Mutating a nanobody against RidA

The target is the enamine deaminase RidA: MRAIVPPGMENFPAQSGYSPGMICNGFLFMAGQLGRDAQMNVIADPEAQFARAFENVGRILTEAGCAVRDIVDLTTFHVGLQSHIGLFKQVRDRFMQGHQPPWTAIGIVELSRPGLLVEIKATARLPVA

The starting nanobody, numbered sequentially along its chain, is: QVQLVESGGGLVQPGGSLRLSCAASGFAFDDFVMNWVRQPPGKGLEWVSDISDDGTKTTYADSVEGRFTIIRDNDKKMVYLQMTSLKTEDTAVYYCARGFNFPQFPHSVRELNYEGQGTQVTVSS

Folding the sequences together gives this model.
């Protein structure tokens, strides 16, 4: 197994107790990603928050040598799902660039900090060499 | 509704300078990365520069680095492009653009989701 820690997330294992990603048996397992800026502030605008959450998924993919097309499963957890799902799909589609992984969307009561609207959990395959 | 209105273009000689402006409204401007893109005559869109939401990080296309400076003013909801040492190949319609900064597609015009109407820059002897 190999931990994946992209630039900007170097302290997560020691200070938060989890790895951003873990490679095992040809798959990249990613921790759920949130819409927070570089100072760990929650992005207030829903569209920008969703984009930042996907940006953070992209950082882990890049560090592992994966592309968006390598995502094989997508689960998303939403505060206010019905209010935001249309906008979320637009941002998802921009990120996915035509790739259509299996997707589960679940409405939940709250995330780890006030103002968070989405957590994105993705799993990718490693590209074959 | 999202609006981006560019201004400040014109006719200038090679080696000259211009400052482009972009007025933004209808969205949470402070939360978005902002871009300048350009369309040279008869060609597709070309990414020029971007600036982070808080203004602390800027990037530039190789062709303009050292000559152009992107600036934002979050209080006024403005983005600027200070252009110096202009060349004939800088002739284009310039667009202010809002988009997402996805690491898989850095500096790609494919990431843009809104563009303004544009302002013409013509660099000619």

Nothing here has been measured at the bench: all structures and effects on binding are computed predictions.

What happens on changing phenylalanine 105 to leucine in CDR3, the nanobody's third binding loop? The variant is a poorer predicted binder. Phe105 rests against the target's Val68, Phe95 and Gln97, and with leucine the nanobody cannot be placed reliably, so the ring's larger surface may matter in this setting. The starting design remains the template, the best so far and the basis for further mutations.

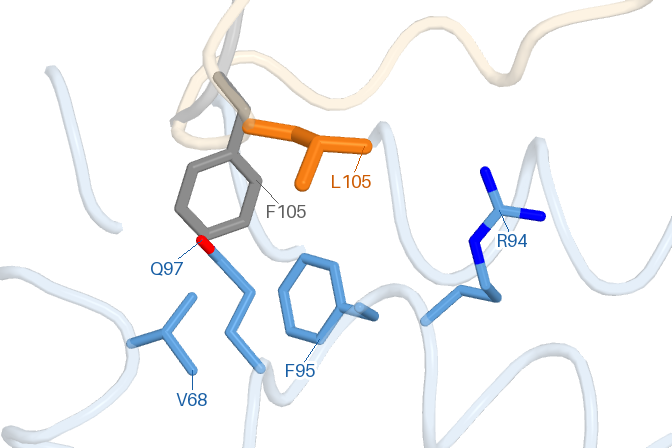
Phenylalanine 105 (gray, the old side chain) to leucine (orange, the new), with target residues Val68, Arg94, Phe95 and Gln97 in blue. Dashes in these pictures mark polar contacts in a single prediction; only those that persist from model to model count as bonds in the text.

What about aspartate 31 to tyrosine in CDR1, together with glutamine 104 to tyrosine and arginine 110 to threonine in CDR3? This is a better predicted binder and becomes the template. Asp31 lay against the target's Ile43 and Asp45, hydrogen bonding to the latter's backbone, whereas Tyr31 lies against Ile43 and Ala48, a nonpolar patch that may suit a ring. Gln104's hydrogen bonds disappear, as does Arg110's glancing contact, and neither replacement holds on to the target. The nanobody also shifts, and no single mutation can be credited.

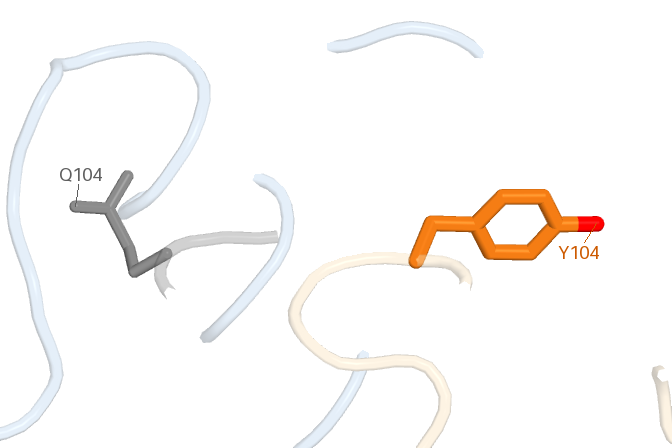
Glutamine 104 to tyrosine, with the old binder laid onto the new pose and no target residue near enough to draw.

How does CDR3 take phenylalanine 100 to isoleucine, proline 103 to alanine and asparagine 113 to arginine? Together they are predicted to be very harmful. The template's Phe100 covers the target's Ala51, Glu55, Val91, Arg94 and Phe95, while Pro103 grazes Thr62 and Asn113 meets Arg94. The variant has no dependable pose. Losing the ring, loosening the loop or bringing a positive charge near Arg94 could each contribute.

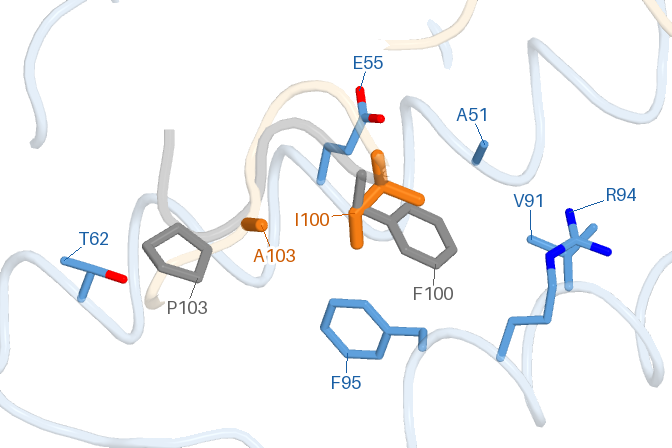
Phenylalanine 100 to isoleucine and proline 103 to alanine, overlaid on the template's pose near target Ala51, Thr62 and Arg94.

What does alanine 28 to histidine do in CDR1? It makes a far poorer predicted binder. Ala28 sits against Asp45 in a target loop, and with histidine no convincing complex forms. A spot that fits a methyl group may lack room for a ring.

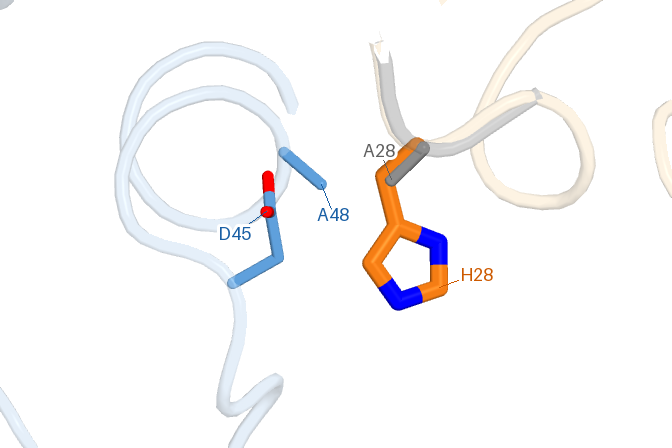
Alanine 28 to histidine, overlaid on the template's pose beside target Asp45 and Ala48.

Does asparagine 101 to arginine, in CDR3, make a difference? It is predicted to be harmless but no help, and is not kept. Asn101 touches the target's Glu55 and makes a backbone hydrogen bond with it. Arg101 forms a salt bridge there instead, and the binder's Pro103 gains contact with Arg59. One polar interaction seems to replace another of similar worth.

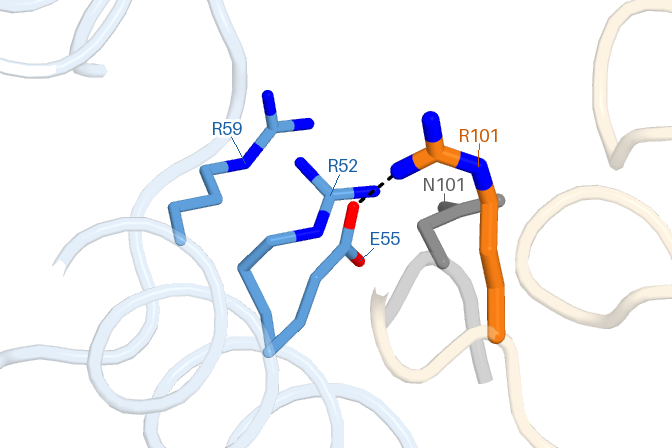
Asparagine 101 to arginine, with target Arg52, Glu55 and Arg59.

What comes of combining tyrosine 31 to methionine, phenylalanine 32 to threonine and phenylalanine 100 to serine? The result is a much poorer predicted binder. In the template, Tyr31 covers the target's Ile43 and Ala48, Phe32 covers Glu47, Ala48 and Ala51, and Phe100 reaches across to Val91. Removing all three rings probably strips away too much packing, and the variant's position is left uncertain.

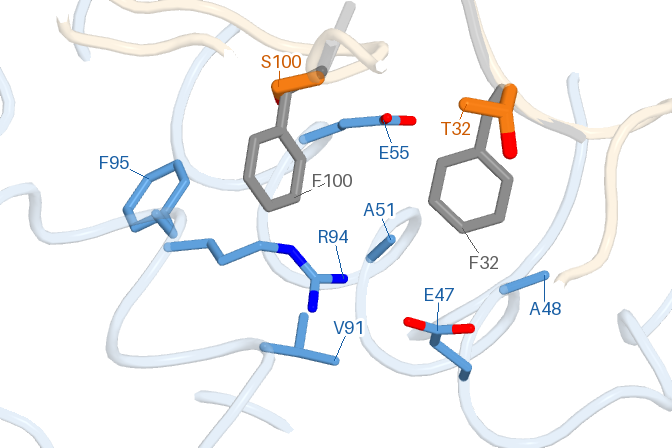
Phenylalanine 100 to serine and phenylalanine 32 to threonine, overlaid on the template's pose near target Glu47, Ala48, Ala51 and Val91.

How does arginine 98 to tryptophan fare at the base of CDR3? The mutation is predicted to be very harmful. Arg98 forms a salt bridge with the target's Glu47, though it also lies near the like-charged Arg94. Tryptophan yields no trustworthy pose, suggesting that the lost bridge or the added bulk outweighs any relief from repulsion.

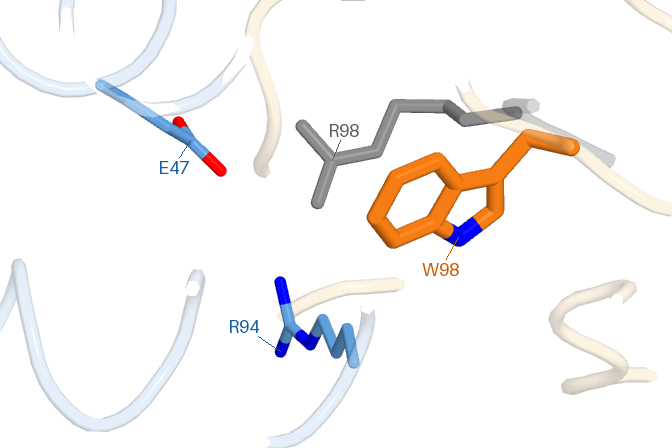
Arginine 98 to tryptophan, with target Glu47 and Arg94.

And tyrosine 31 to tryptophan, with phenylalanine 100 to isoleucine and asparagine 113 to aspartate? This variant is a far poorer predicted binder. Aspartate could in principle pair with the target's Arg94, which Asn113 touches, but no clear binding arrangement emerges. Losing Phe100's broad contact is again a suspect, although tryptophan may also fit badly against Ile43 and Ala48.

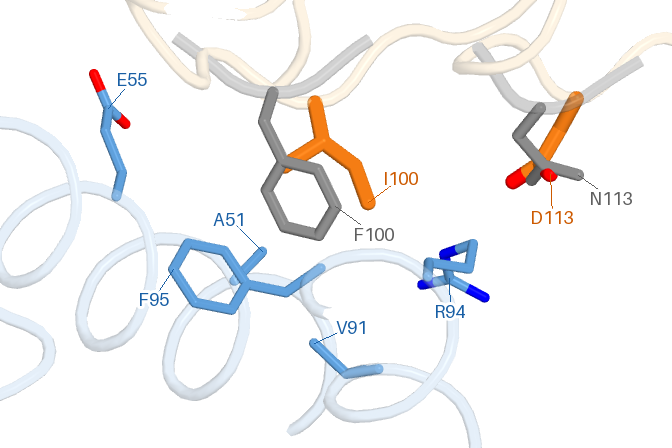
Phenylalanine 100 to isoleucine and asparagine 113 to aspartate, with target Ala51, Val91, Arg94 and Phe95.

What is the effect of alanine 28 to lysine? It is predicted to be strongly harmful. A positive charge might seem a match for Ala28's neighbor on the target, Asp45, yet the variant finds no settled position. As with histidine, size is the likelier issue.

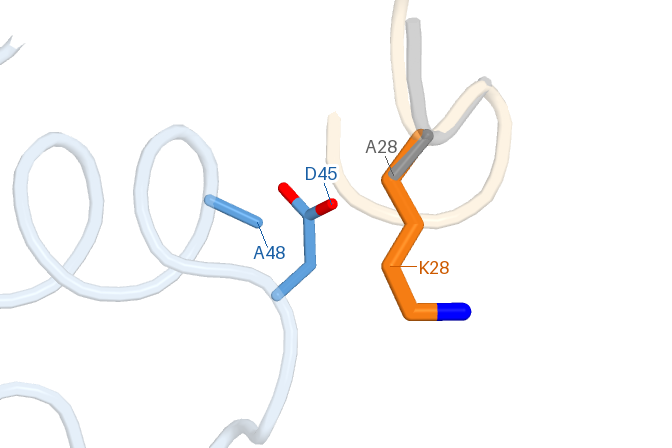
Alanine 28 to lysine, overlaid on the template's pose beside target Asp45 and Ala48.

Where does phenylalanine 32 to histidine, in CDR1, leave the design? It becomes a much poorer predicted binder. Phe32 lies on the target helix bearing Glu47, Ala48 and Ala51, and the histidine variant cannot be placed with confidence. Those alanines offer a nonpolar surface that probably suits a phenyl ring better than a smaller, polar one.

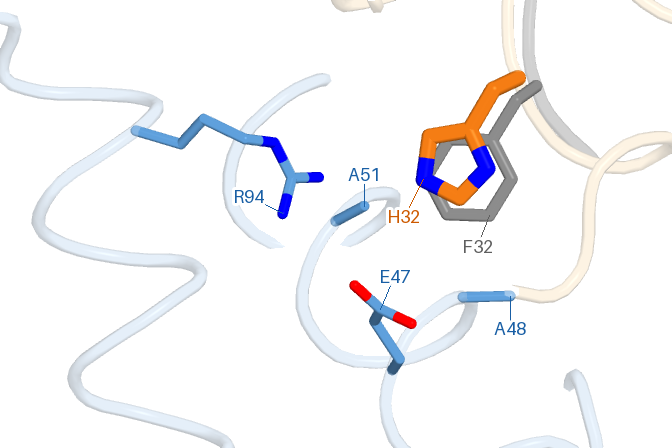
Phenylalanine 32 to histidine, with target Glu47, Ala48, Ala51 and Arg94.

What if alanine 28 to arginine and tyrosine 31 to leucine join aspartate 53 to glutamine in CDR2? The set is predicted to be very harmful. It puts a long side chain by the target's Asp45, takes the ring off Ile43 and Ala48, and removes the charge behind Asp53's salt bridge to the target's Arg52. With three mutations and no reliable pose, the blame cannot be divided.

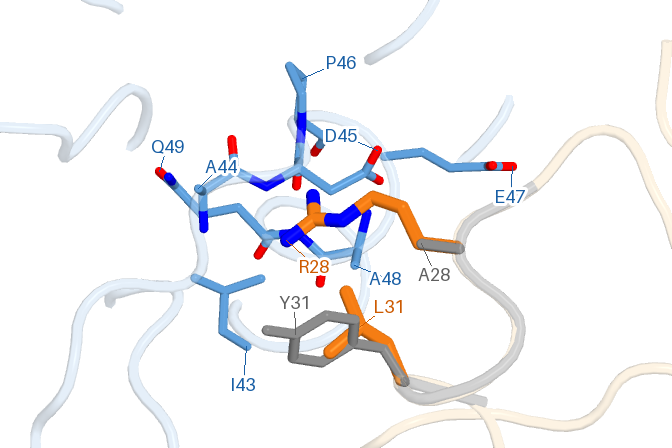
Alanine 28 to arginine and tyrosine 31 to leucine, overlaid on the template's pose near target Ile43, Asp45 and Ala48.

Does phenylalanine 27 to tyrosine, early in CDR1, matter? The variant is neither a better nor a poorer predicted binder, so the template stands. Either ring only brushes the target's Glu47, which may be why the hydroxyl is tolerated. Backbone hydrogen bonds appear from the binder's Asn101 to Arg59 and Pro103 to Thr62, without evident benefit.

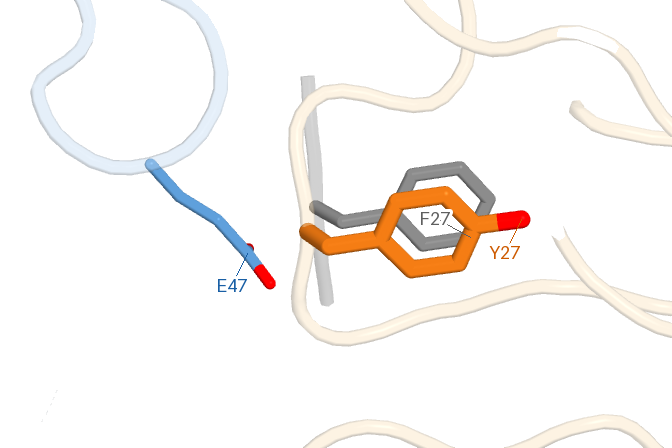
Phenylalanine 27 to tyrosine, beside target Glu47.

What follows from tyrosine 104 to glutamine, which restores the starting residue? It is predicted to be helpful, and this variant becomes the template. Tyr104 had no lasting contact, whereas Gln104 hydrogen bonds to the target's Thr62 and the backbone of Gly58, and nestles against Gly58 and Val68. Its slim amide seems to reach polar groups that the ring does not. The binder's Phe102 also regains contact with Ala51, and Pro103 with Glu55. The earlier three-mutation gain therefore probably came from Tyr31, Thr110 or both.

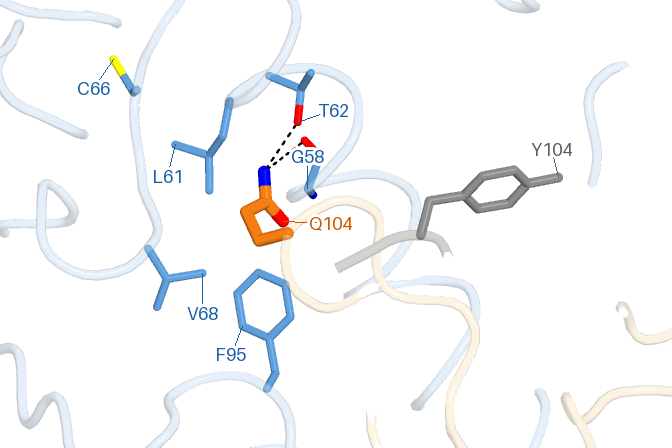
Tyrosine 104 to glutamine, with the old binder laid onto the new pose near target Gly58, Thr62 and Val68.

How do phenylalanine 100 to isoleucine, asparagine 101 to tyrosine and phenylalanine 102 to histidine act together? They give a far poorer predicted binder. Phe100 contacts the target's Ala51, Val91 and Arg94, Asn101 hydrogen bonds to Glu55, and Phe102 sits among Ala51, Phe54, Glu55, Arg94 and Phe95. The variant lacks a credible pose, plausibly because this largely nonpolar surface between helices favors large hydrophobic rings.

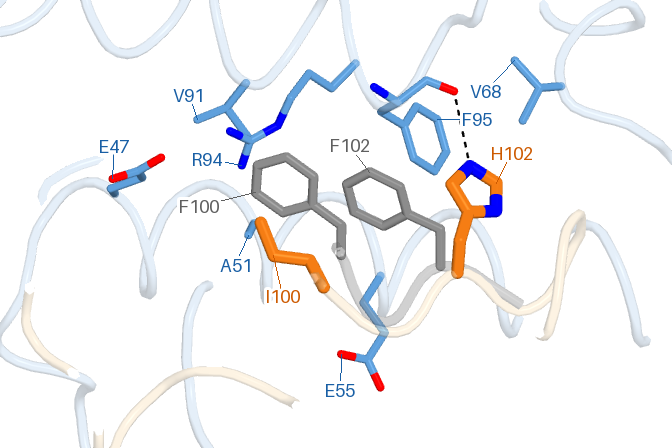
Phenylalanine 102 to histidine and phenylalanine 100 to isoleucine, with target Ala51, Glu55, Val91, Arg94 and Phe95.

What does phenylalanine 105 to leucine do on the present template? Here it makes a better predicted binder and is kept. Phe105 touched the target's Val68 and Gln97, while Leu105 touches only Gln97. The binder's Gln104, however, gains contact with Ala67 and a hydrogen bond to Val68's backbone, so leucine may let its neighbor settle in. The same mutation was predicted to be harmful in the starting design, which differs from this template only at positions 31 and 110. Its effect evidently depends on that background, though the contacts do not show why.

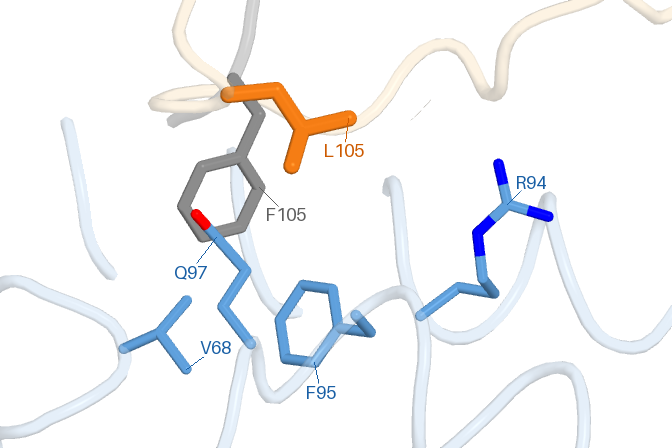
Phenylalanine 105 to leucine, with target Val68, Arg94, Phe95 and Gln97.

The best design overall carries aspartate 31 to tyrosine, phenylalanine 105 to leucine and arginine 110 to threonine. It is a far better predicted binder than the start, with an interface modelled at moderate confidence.

Its sequence is: QVQLVESGGGLVQPGGSLRLSCAASGFAFDYFVMNWVRQPPGKGLEWVSDISDDGTKTTYADSVEGRFTIIRDNDKKMVYLQMTSLKTEDTAVYYCARGFNFPQLPHSVTELNYEGQGTQVTVSS

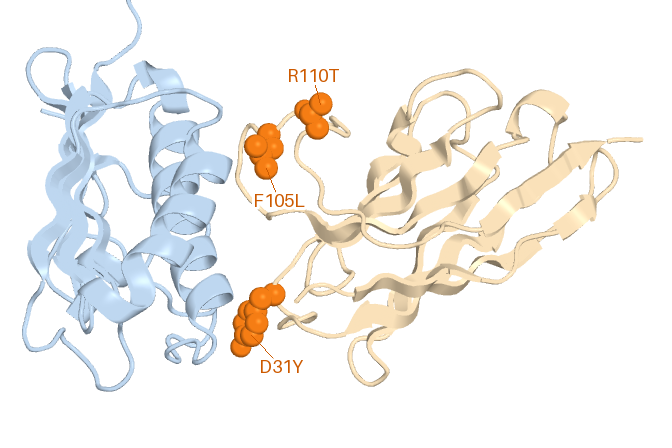
The final complex, with the target pale blue, the binder pale orange and side chains that differ from the start as orange spheres.

Against RidA, the predictions favor an aromatic center: the binder's Phe32, Phe100 and Phe102 on the target helices around Ala48, Ala51, Val91 and Phe95, with Tyr31 reaching Ile43. Of these, only Phe32 is tested alone. Polar partners surround that center, with the binder's Asp53, Arg98 and Glu111 forming salt bridges to the target's Arg52, Glu47 and Arg94, respectively. Glutamine is preferred to tyrosine at 104, where it bonds to Thr62 and nearby target backbone, while either asparagine or arginine at 101 can meet Glu55.

The predictions also favor keeping position 28 small, even when a larger residue offers a complementary charge. They argue against swapping the central rings for smaller or more polar side chains, and against trading Arg98 for a bulky neutral one. Leucine at 105 is favored alongside Tyr31 and Thr110 but not in the starting design, so a mutation's predicted worth is best judged again when the template changes.